The target was a C-type lysozyme inhibitor domain-containing protein from Sphingomonadaceae.

Target sequence: MTQGHSPQDDQAAALANAAPVELPPSVKSSKKYRCKDSSIVSVDFLSDDLSATVTPAGGSPTPLKAAAAGGPFVAEGFAVSGAGTSINITLPGKGAQACKA

Starting minibinder: SFFDGMSVEEARDEFKNILKDIAGILKKDKKQKINANILDLAVKLLDKKKKQKKGLRIAVKVSQRLKKKRKGLAEFIYILVARFYSKLQAAS

Structure prediction before any mutation:
Amino acid sequence: MTQGHSPQDDQAAALANAAPVELPPSVKSSKKYRCKDSSIVSVDFLSDDLSATVTPAGGSPTPLKAAAAGGPFVAEGFAVSGAGTSINITLPGKGAQACKA
Amino acid sequence: SFFDGMSVEEARDEFKNILKDIAGILKKDKKQKINANILDLAVKLLDKKKKQKKGLRIAVKVSQRLKKKRKGLAEFIYILVARFYSKLQAAS
């Protein structure tokens, strides 16, 4: 308020308040899957039914997109087919694996 | 996953801590200091119940600004916003 009226702080405030952006879709469901190779992979299915997030245990989350509602959800090297308790997941450097929640 | 099993208040505190850590990382890169400052504004807004959605939109803006040079960090912020926003909607 009174402190931090530097040019850098004013610039940050101006950029923060410029043209607001849309929030992401909310998470509709989130499941942890054990894949055939015993790895654990978390998948968030987003409320627009066109987006998902895949996170291998200990790894970084990757956003995925679908061309049609309900999938398959894809990004380069990634795929998630299905949304129930038994699905197929493809990760970079791995083939598609059966995975169960 | 992120914020599972937490109250909204616990999730907010954890989310703020993660965003502060990200801002700290960005401050070490001269070209990213402005984005760290923008993210700090989002963190301050998360403390105000009526301003939390504005804080989330500002965090998404930082995510968009990072897409070309810090893609992994940009994606991480976006996903954290989605998870926290889901918590807010469930509590309302």

The structures and binding effects described here, however plausible, were computed rather than measured.

The first mutation, I79V in binder helix 4, was predicted to improve binding greatly. Isoleucine had rested against target T53, P61 and P63, while valine, one carbon shorter, kept only T53 and P61. Elsewhere, binder K61 gained a hydrogen bond to the backbone of target L15, and binder R83 stopped packing against target D44. The smaller side chain may have let the binder settle more comfortably. This mutant became the template, the best design so far and the basis for further mutations.

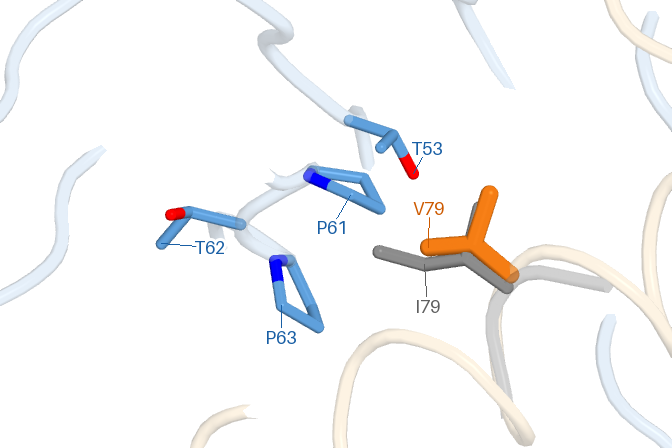
I79V beside target T53, P61 and P63, with the old side chain in gray, the new one in orange and target residues in blue. These views use one predicted model apiece and draw its polar contacts as dashes; only those that persist from model to model count as bonds in the text.

A mutant combining L41F, R57L, I58M and R83Q was far less likely to bind, by the model. F41 additionally reached target D9, L57 reached target V21 and E22, and M58 reached target A12. However, Q83 reduced a salt bridge with target D44 to a hydrogen bond, and binder I34 and I38 lost target A12 and A16, respectively. Longer side chains may have crowded this alanine-rich target helix, though no single mutation could be blamed.

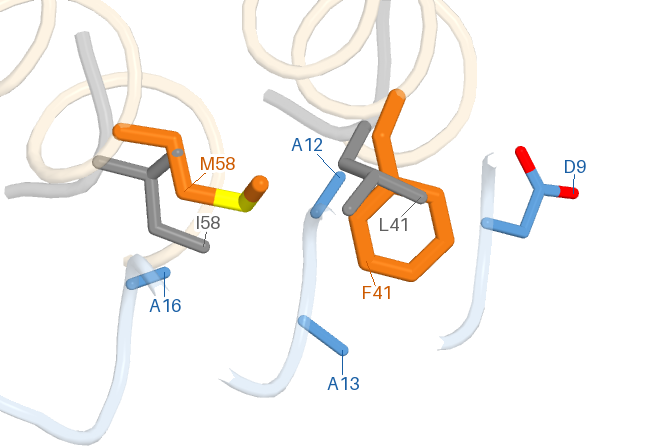
L41F and I58M with target D9, A12, A13 and A16.

With K53A, L56H, R57K and E75A, predicted binding was greatly reduced. In the template, binder R57 lay against target L23, binder K53 and L56 grazed it, and binder E75 met target P63. The mutant could not be placed reliably, so its contacts were unknown. Disturbing the side chains around the hydrophobic target L23 was one possible cause.

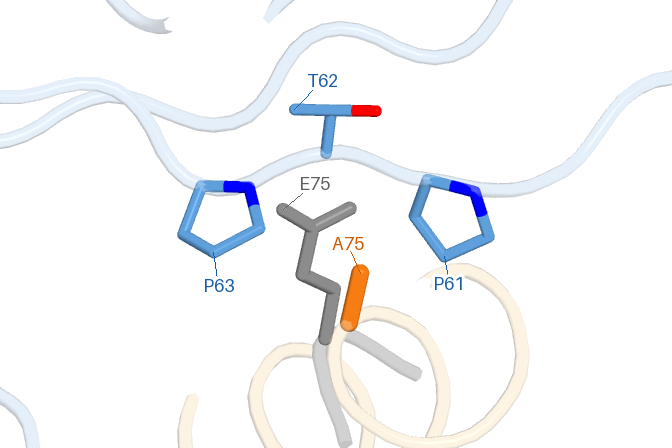
E75A near target P61, T62 and P63.

S1W, at the binder's amino terminus, was predicted to impair binding. Serine had only brushed target S30 and D44, whereas tryptophan packed against target P61, and binder R83 recovered its packing with target D44. Aromatic rings often pair well with proline, so these added contacts did not explain the decline.

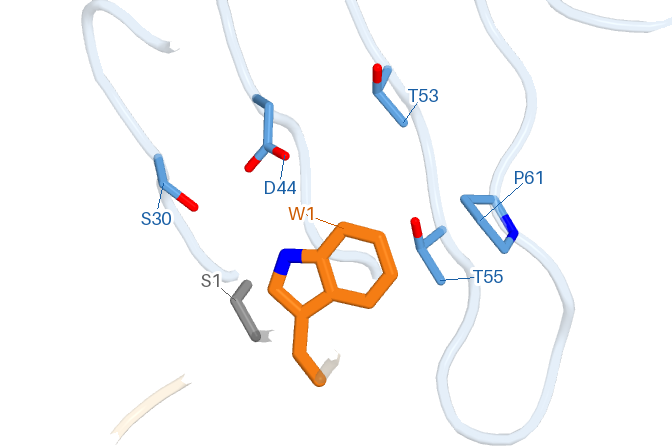
S1W with target S30, D44, T53, T55 and P61.

Together, N37S, E75L and Y78F sharply reduced predicted binding. Binder N37 had lightly touched target Q8, D9 and A12, while binder E75 and Y78 had rested on target P63 and P24, respectively. The mutations shortened one polar side chain and removed a charge and a hydroxyl from helix 4. Without a dependable structure of the complex, their effects could not be traced.

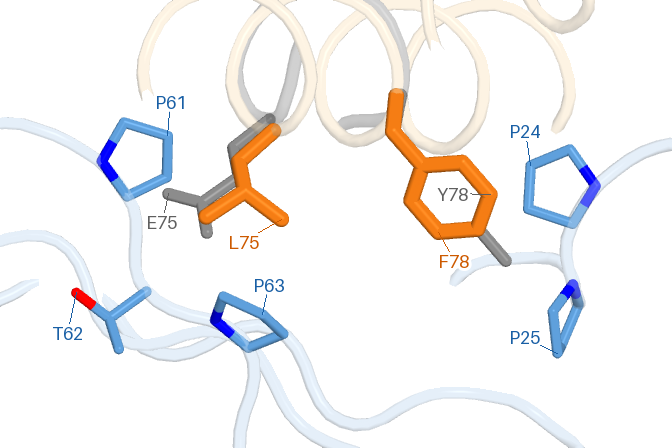
Y78F and E75L near target P24, P25, P61 and P63.

The mutant carrying K33R, K54Q and I58L was less likely to bind, by the model. R33 stayed at the edge of target Q8 and L58 still met target A16, but Q54 lost the hydrogen bond that lysine had made to target N17. In helix 2, binder I34, I38 and L41 also lost target L15, A16 and A13, respectively. These losses suggested a looser hold on the target helix.

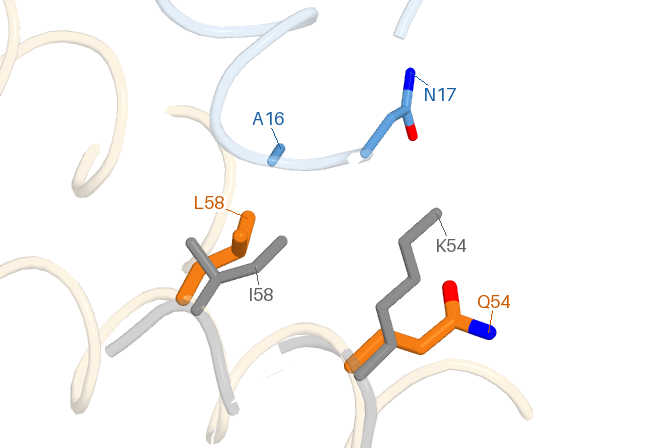
I58L and K54Q beside target A16 and N17.

R57W, K61R and R83K were jointly predicted to impair binding severely. W57 kept target L23 and added P20, and K83 preserved the salt bridge to target D44. Binder K61 had donated hydrogen bonds to the target backbone at L15, A18 and A19, but arginine retained only the bond to A19 and packed against L15 instead. Helix 2 again lost packing. Lysine's compact ammonium group may have suited this cluster of carbonyls better than a broad, flat guanidinium group.

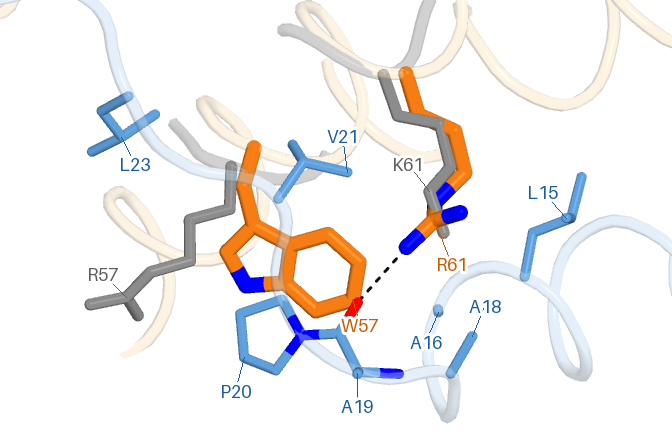
K61R and R57W with target L15, A18, A19, P20 and L23.

For the mutant with R57K, V60L, Q64E and Y78F, predicted binding was much reduced. K57 still touched target L23, L60 spread from target V21 to L23, and F78 added target P63 to P24. Against these gains, E64 nearly lost target V21, and binder K61 lost its bond to the backbone of target L15. The extra hydrophobic contact apparently did not offset the other changes.

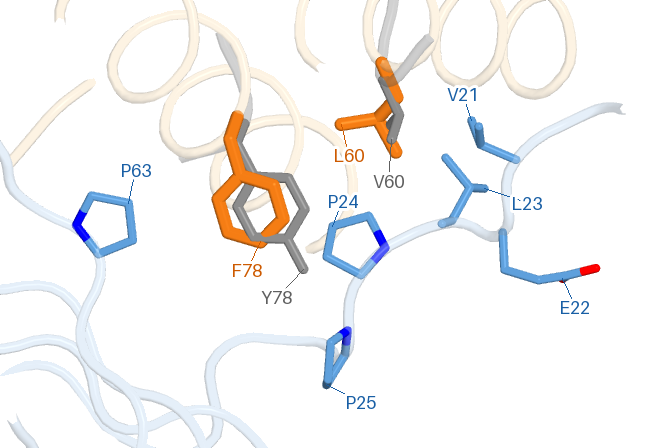
V60L and Y78F with target V21, L23, P24 and P63.

I38T, Y78W and A82K made the design far less likely to bind, by the model. Binder I38 had covered target A12, L15 and A16, and binder Y78 and A82 had both touched target P24. No trustworthy arrangement emerged for the mutant. A polar threonine, a bulky tryptophan and a charged lysine could each have been a poor match for these nonpolar surfaces.

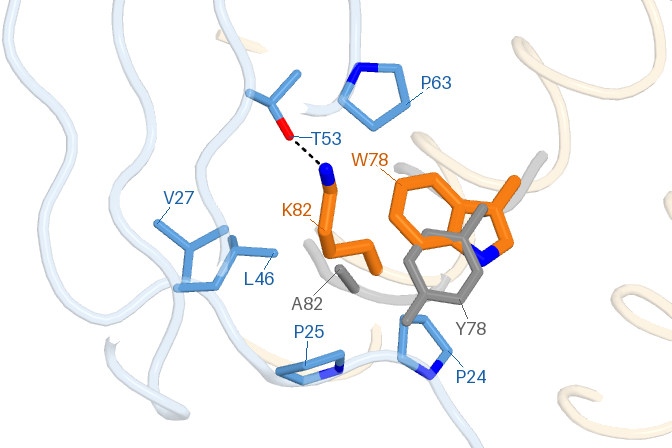
A82K and Y78W near target P24, V27, L46 and P63.

Combining K53R, V60S, F76A and Y85F was predicted to impair binding strongly. R53 remained marginal at target L23, and F85 kept that leucine while adding target S26. However, S60 only skimmed target V21, where valine had packed, and A76 no longer reached target P61. Binder K54, A82 and S86 also lost contact with target N17, P24 and S26, respectively. Removing hydrophobic surface at binder positions 60 and 76 was a plausible contributor.

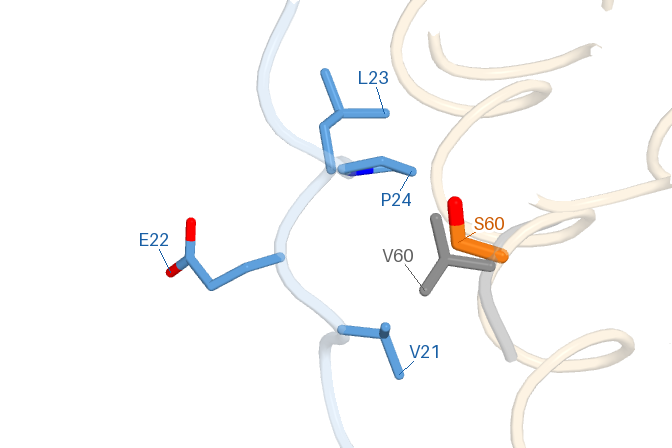
V60S beside target V21, E22, L23 and P24.

S86N alone greatly reduced predicted binding. Serine, in helix 4, had fitted against target S26 and V27 and formed a hydrogen bond to the V27 backbone. Asparagine kept only the packing with V27. With no other contact changing, the likely explanation was that the short hydroxyl side chain met the backbone at a distance and angle that the larger amide could not match.

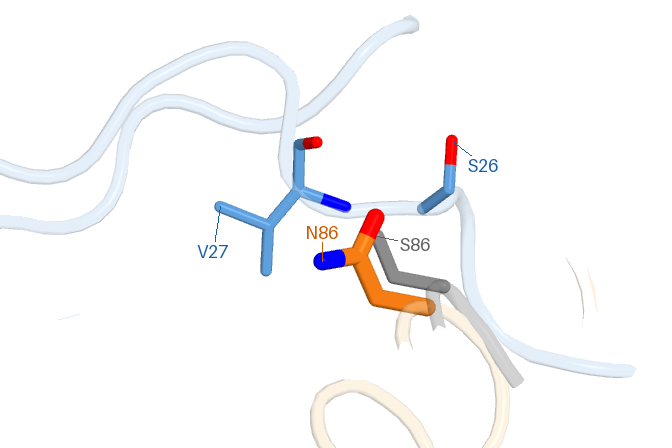
S86N beside target S26 and V27.

A mutant with K33T, V60D, Y78F and S86F was much less likely to bind, by the model. Its position on the target was uncertain, leaving only the old contacts as a guide. Binder K33 had been peripheral at target Q8, and binder Y78 had lain on target P24. The likelier causes were D60, which put a charge where valine had met target V21, and F86, which had no hydroxyl to offer the backbone of target V27.

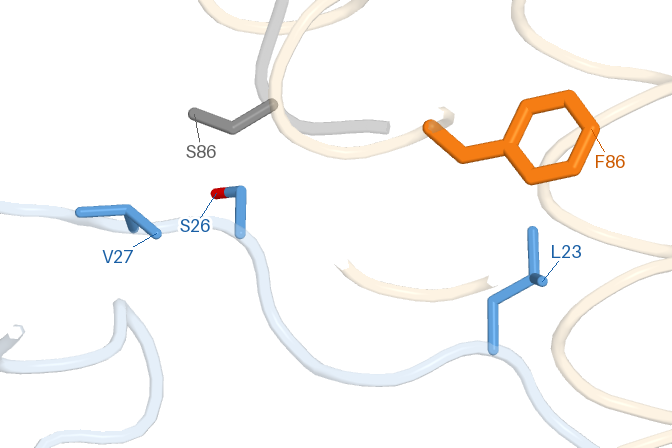
S86F with target L23, S26 and V27, the mutant superimposed on the template's pose.

K54R, R57S, K61I and Y85F together were predicted to impair binding substantially. R54 preserved the hydrogen bond to target N17, and F85 stayed on target L23, but S57 scarcely reached that leucine. I61 packed against target A16, A19 and V21, yet its hydrocarbon side chain could not replace lysine's hydrogen bonds to the backbone. That trade may have been costly, as may the accompanying loss of packing by binder I34 and I38.

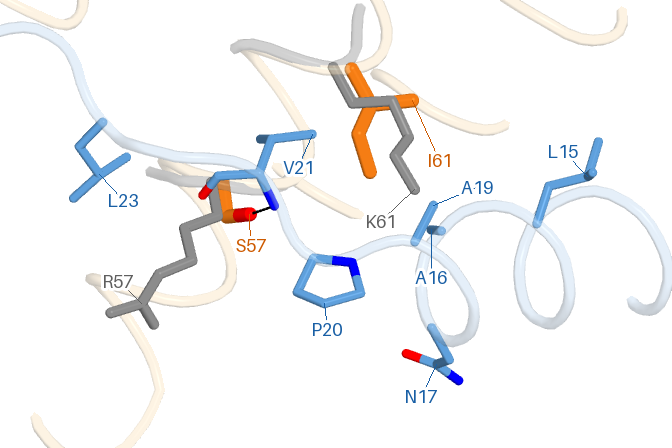
K61I and R57S with target L15, A16, A19, V21 and L23.

With V60F, K61R, F76Y and R83K, predicted binding was steeply reduced. F60 extended along target V21 through P24, Y76 kept target P61, and K83 kept the salt bridge to target D44 while adding V27. R61 bonded to the target backbone at L15 and A19 but again missed A18, and binder I34 and I38 lost part of their packing. Both mutants containing R61 thus had a loosened helix 2, although neither isolated the arginine's effect.

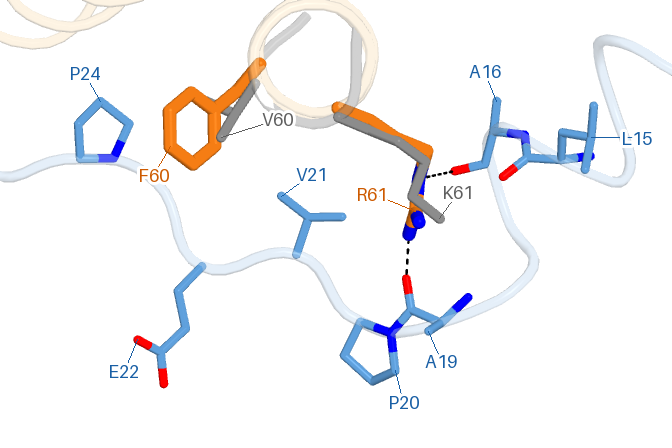
K61R and V60F with target L15, A19, V21, E22 and P24.

The mutant bearing L41I, K53E, R83W and Q89E was more likely to bind, by the model. I41 kept target A12 and A13 and added A16. E53 packed against target L23 and E89 formed a hydrogen bond to target S26, both replacing glancing contacts. W83 gave up the salt bridge to target D44 but made a hydrogen bond to it and packed against target P61, as an indole's NH and broad ring allow. Binder R57 also gained a bond to the backbone of target V21. The benefit could have come from any of these gains, and all four mutations were carried into the new template.

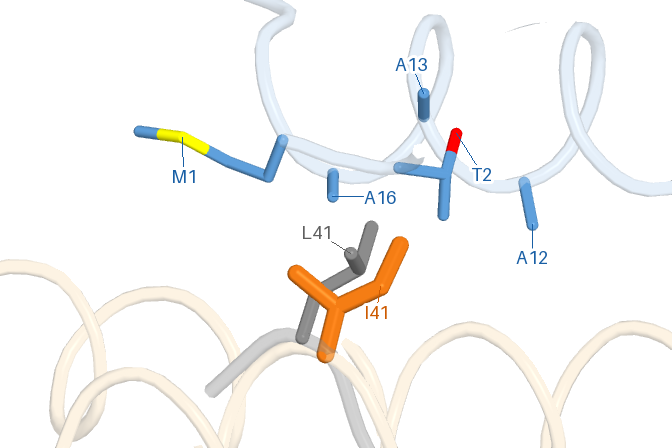
L41I beside target A12, A13 and A16.

On this template, L56W was predicted to impair binding greatly. Leucine had just grazed target L23, whereas tryptophan pressed against target P24. Binder Y78, W83 and Y85 gained contacts with target P25, T53 and S26, respectively, but binder I34 lost target A12 and L15, and binder E53 lost target L23. The large ring may have shifted the fit toward helix 4 at the expense of the rest of the interface.

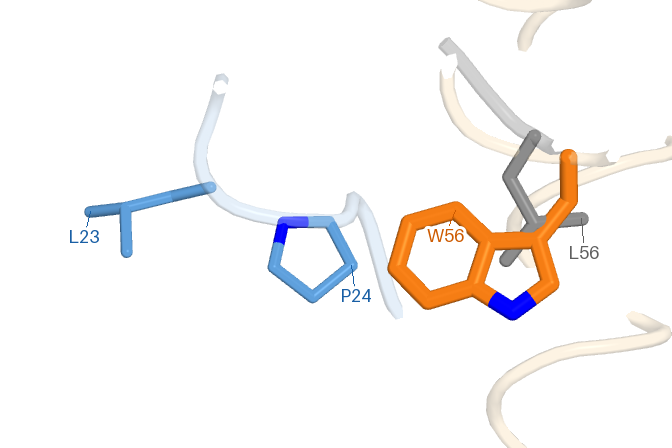
L56W beside target L23 and P24.

With D21N, E75N and A82I, predicted binding was greatly improved. Binder position 21 had no stable target contact before or after, and N75 rested on target P63 as glutamate had. I82 kept alanine's contact with target P24 and also reached L46. Binder K71 gained a salt bridge to target E76, and binder L56 and Y78 packed against target L23 and P63, respectively, although binder Q64 lost target V21. Isoleucine may have filled a hydrophobic gap, and removing two negative charges may have eased the approach to target E76, but these effects were not separated. All three mutations were retained.

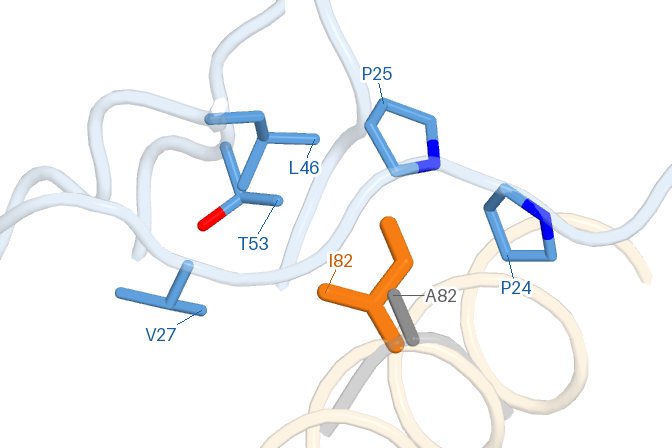
A82I with target P24, P25, V27, L46 and T53.

This mutant was the best design overall. It carried D21N, L41I, K53E, E75N, I79V, A82I, R83W and Q89E, and by the model it was far more likely to bind than the starting design.

Final minibinder: SFFDGMSVEEARDEFKNILKNIAGILKKDKKQKINANILDIAVKLLDKKKKQEKGLRIAVKVSQRLKKKRKGLANFIYVLVIWFYSKLEAAS

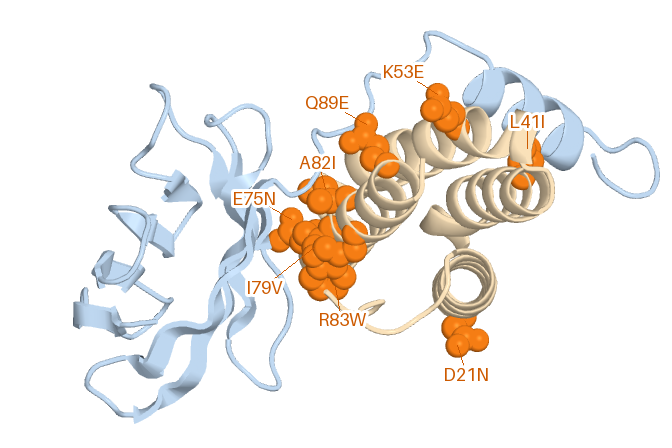
The whole final complex, with the target in pale blue, the binder in pale orange and side chains that differ from the start as orange spheres.

Against this target, the predictions favored closely fitted hydrophobic side chains together with hydrogen bonds to the target backbone. Along the target helix around A12 and A16, they favored isoleucines at binder positions 34, 38, 41 and 58, with binder K54 bonding to target N17. At the adjoining loop, they favored binder K61 for the target's backbone carbonyls, V60 against target V21, and E53, L56, R57 and Y85 around target L23.

In binder helix 4, the clearest predicted preferences came from single mutations: valine over isoleucine at 79, facing target T53 and P61, and serine over asparagine at 86, bonding to the backbone of target V27. Combined mutations gave less direct support for aromatic F76 and Y78 on the target's prolines, aliphatic I82 between target P24 and L46, W83 spanning target D44 and P61, neutral N75 at target P63, and E89 bonding to target S26.

The predictions disfavored tryptophan at binder positions 1 and 56 and, less certainly, replacing K61 or putting polar or charged side chains at 38, 60 or 82. Added contacts were not enough in themselves: every mutant seen to give up a backbone hydrogen bond from binder K61 or S86 without wider gains in fit, or to lift binder I38 from target A16, had reduced predicted binding.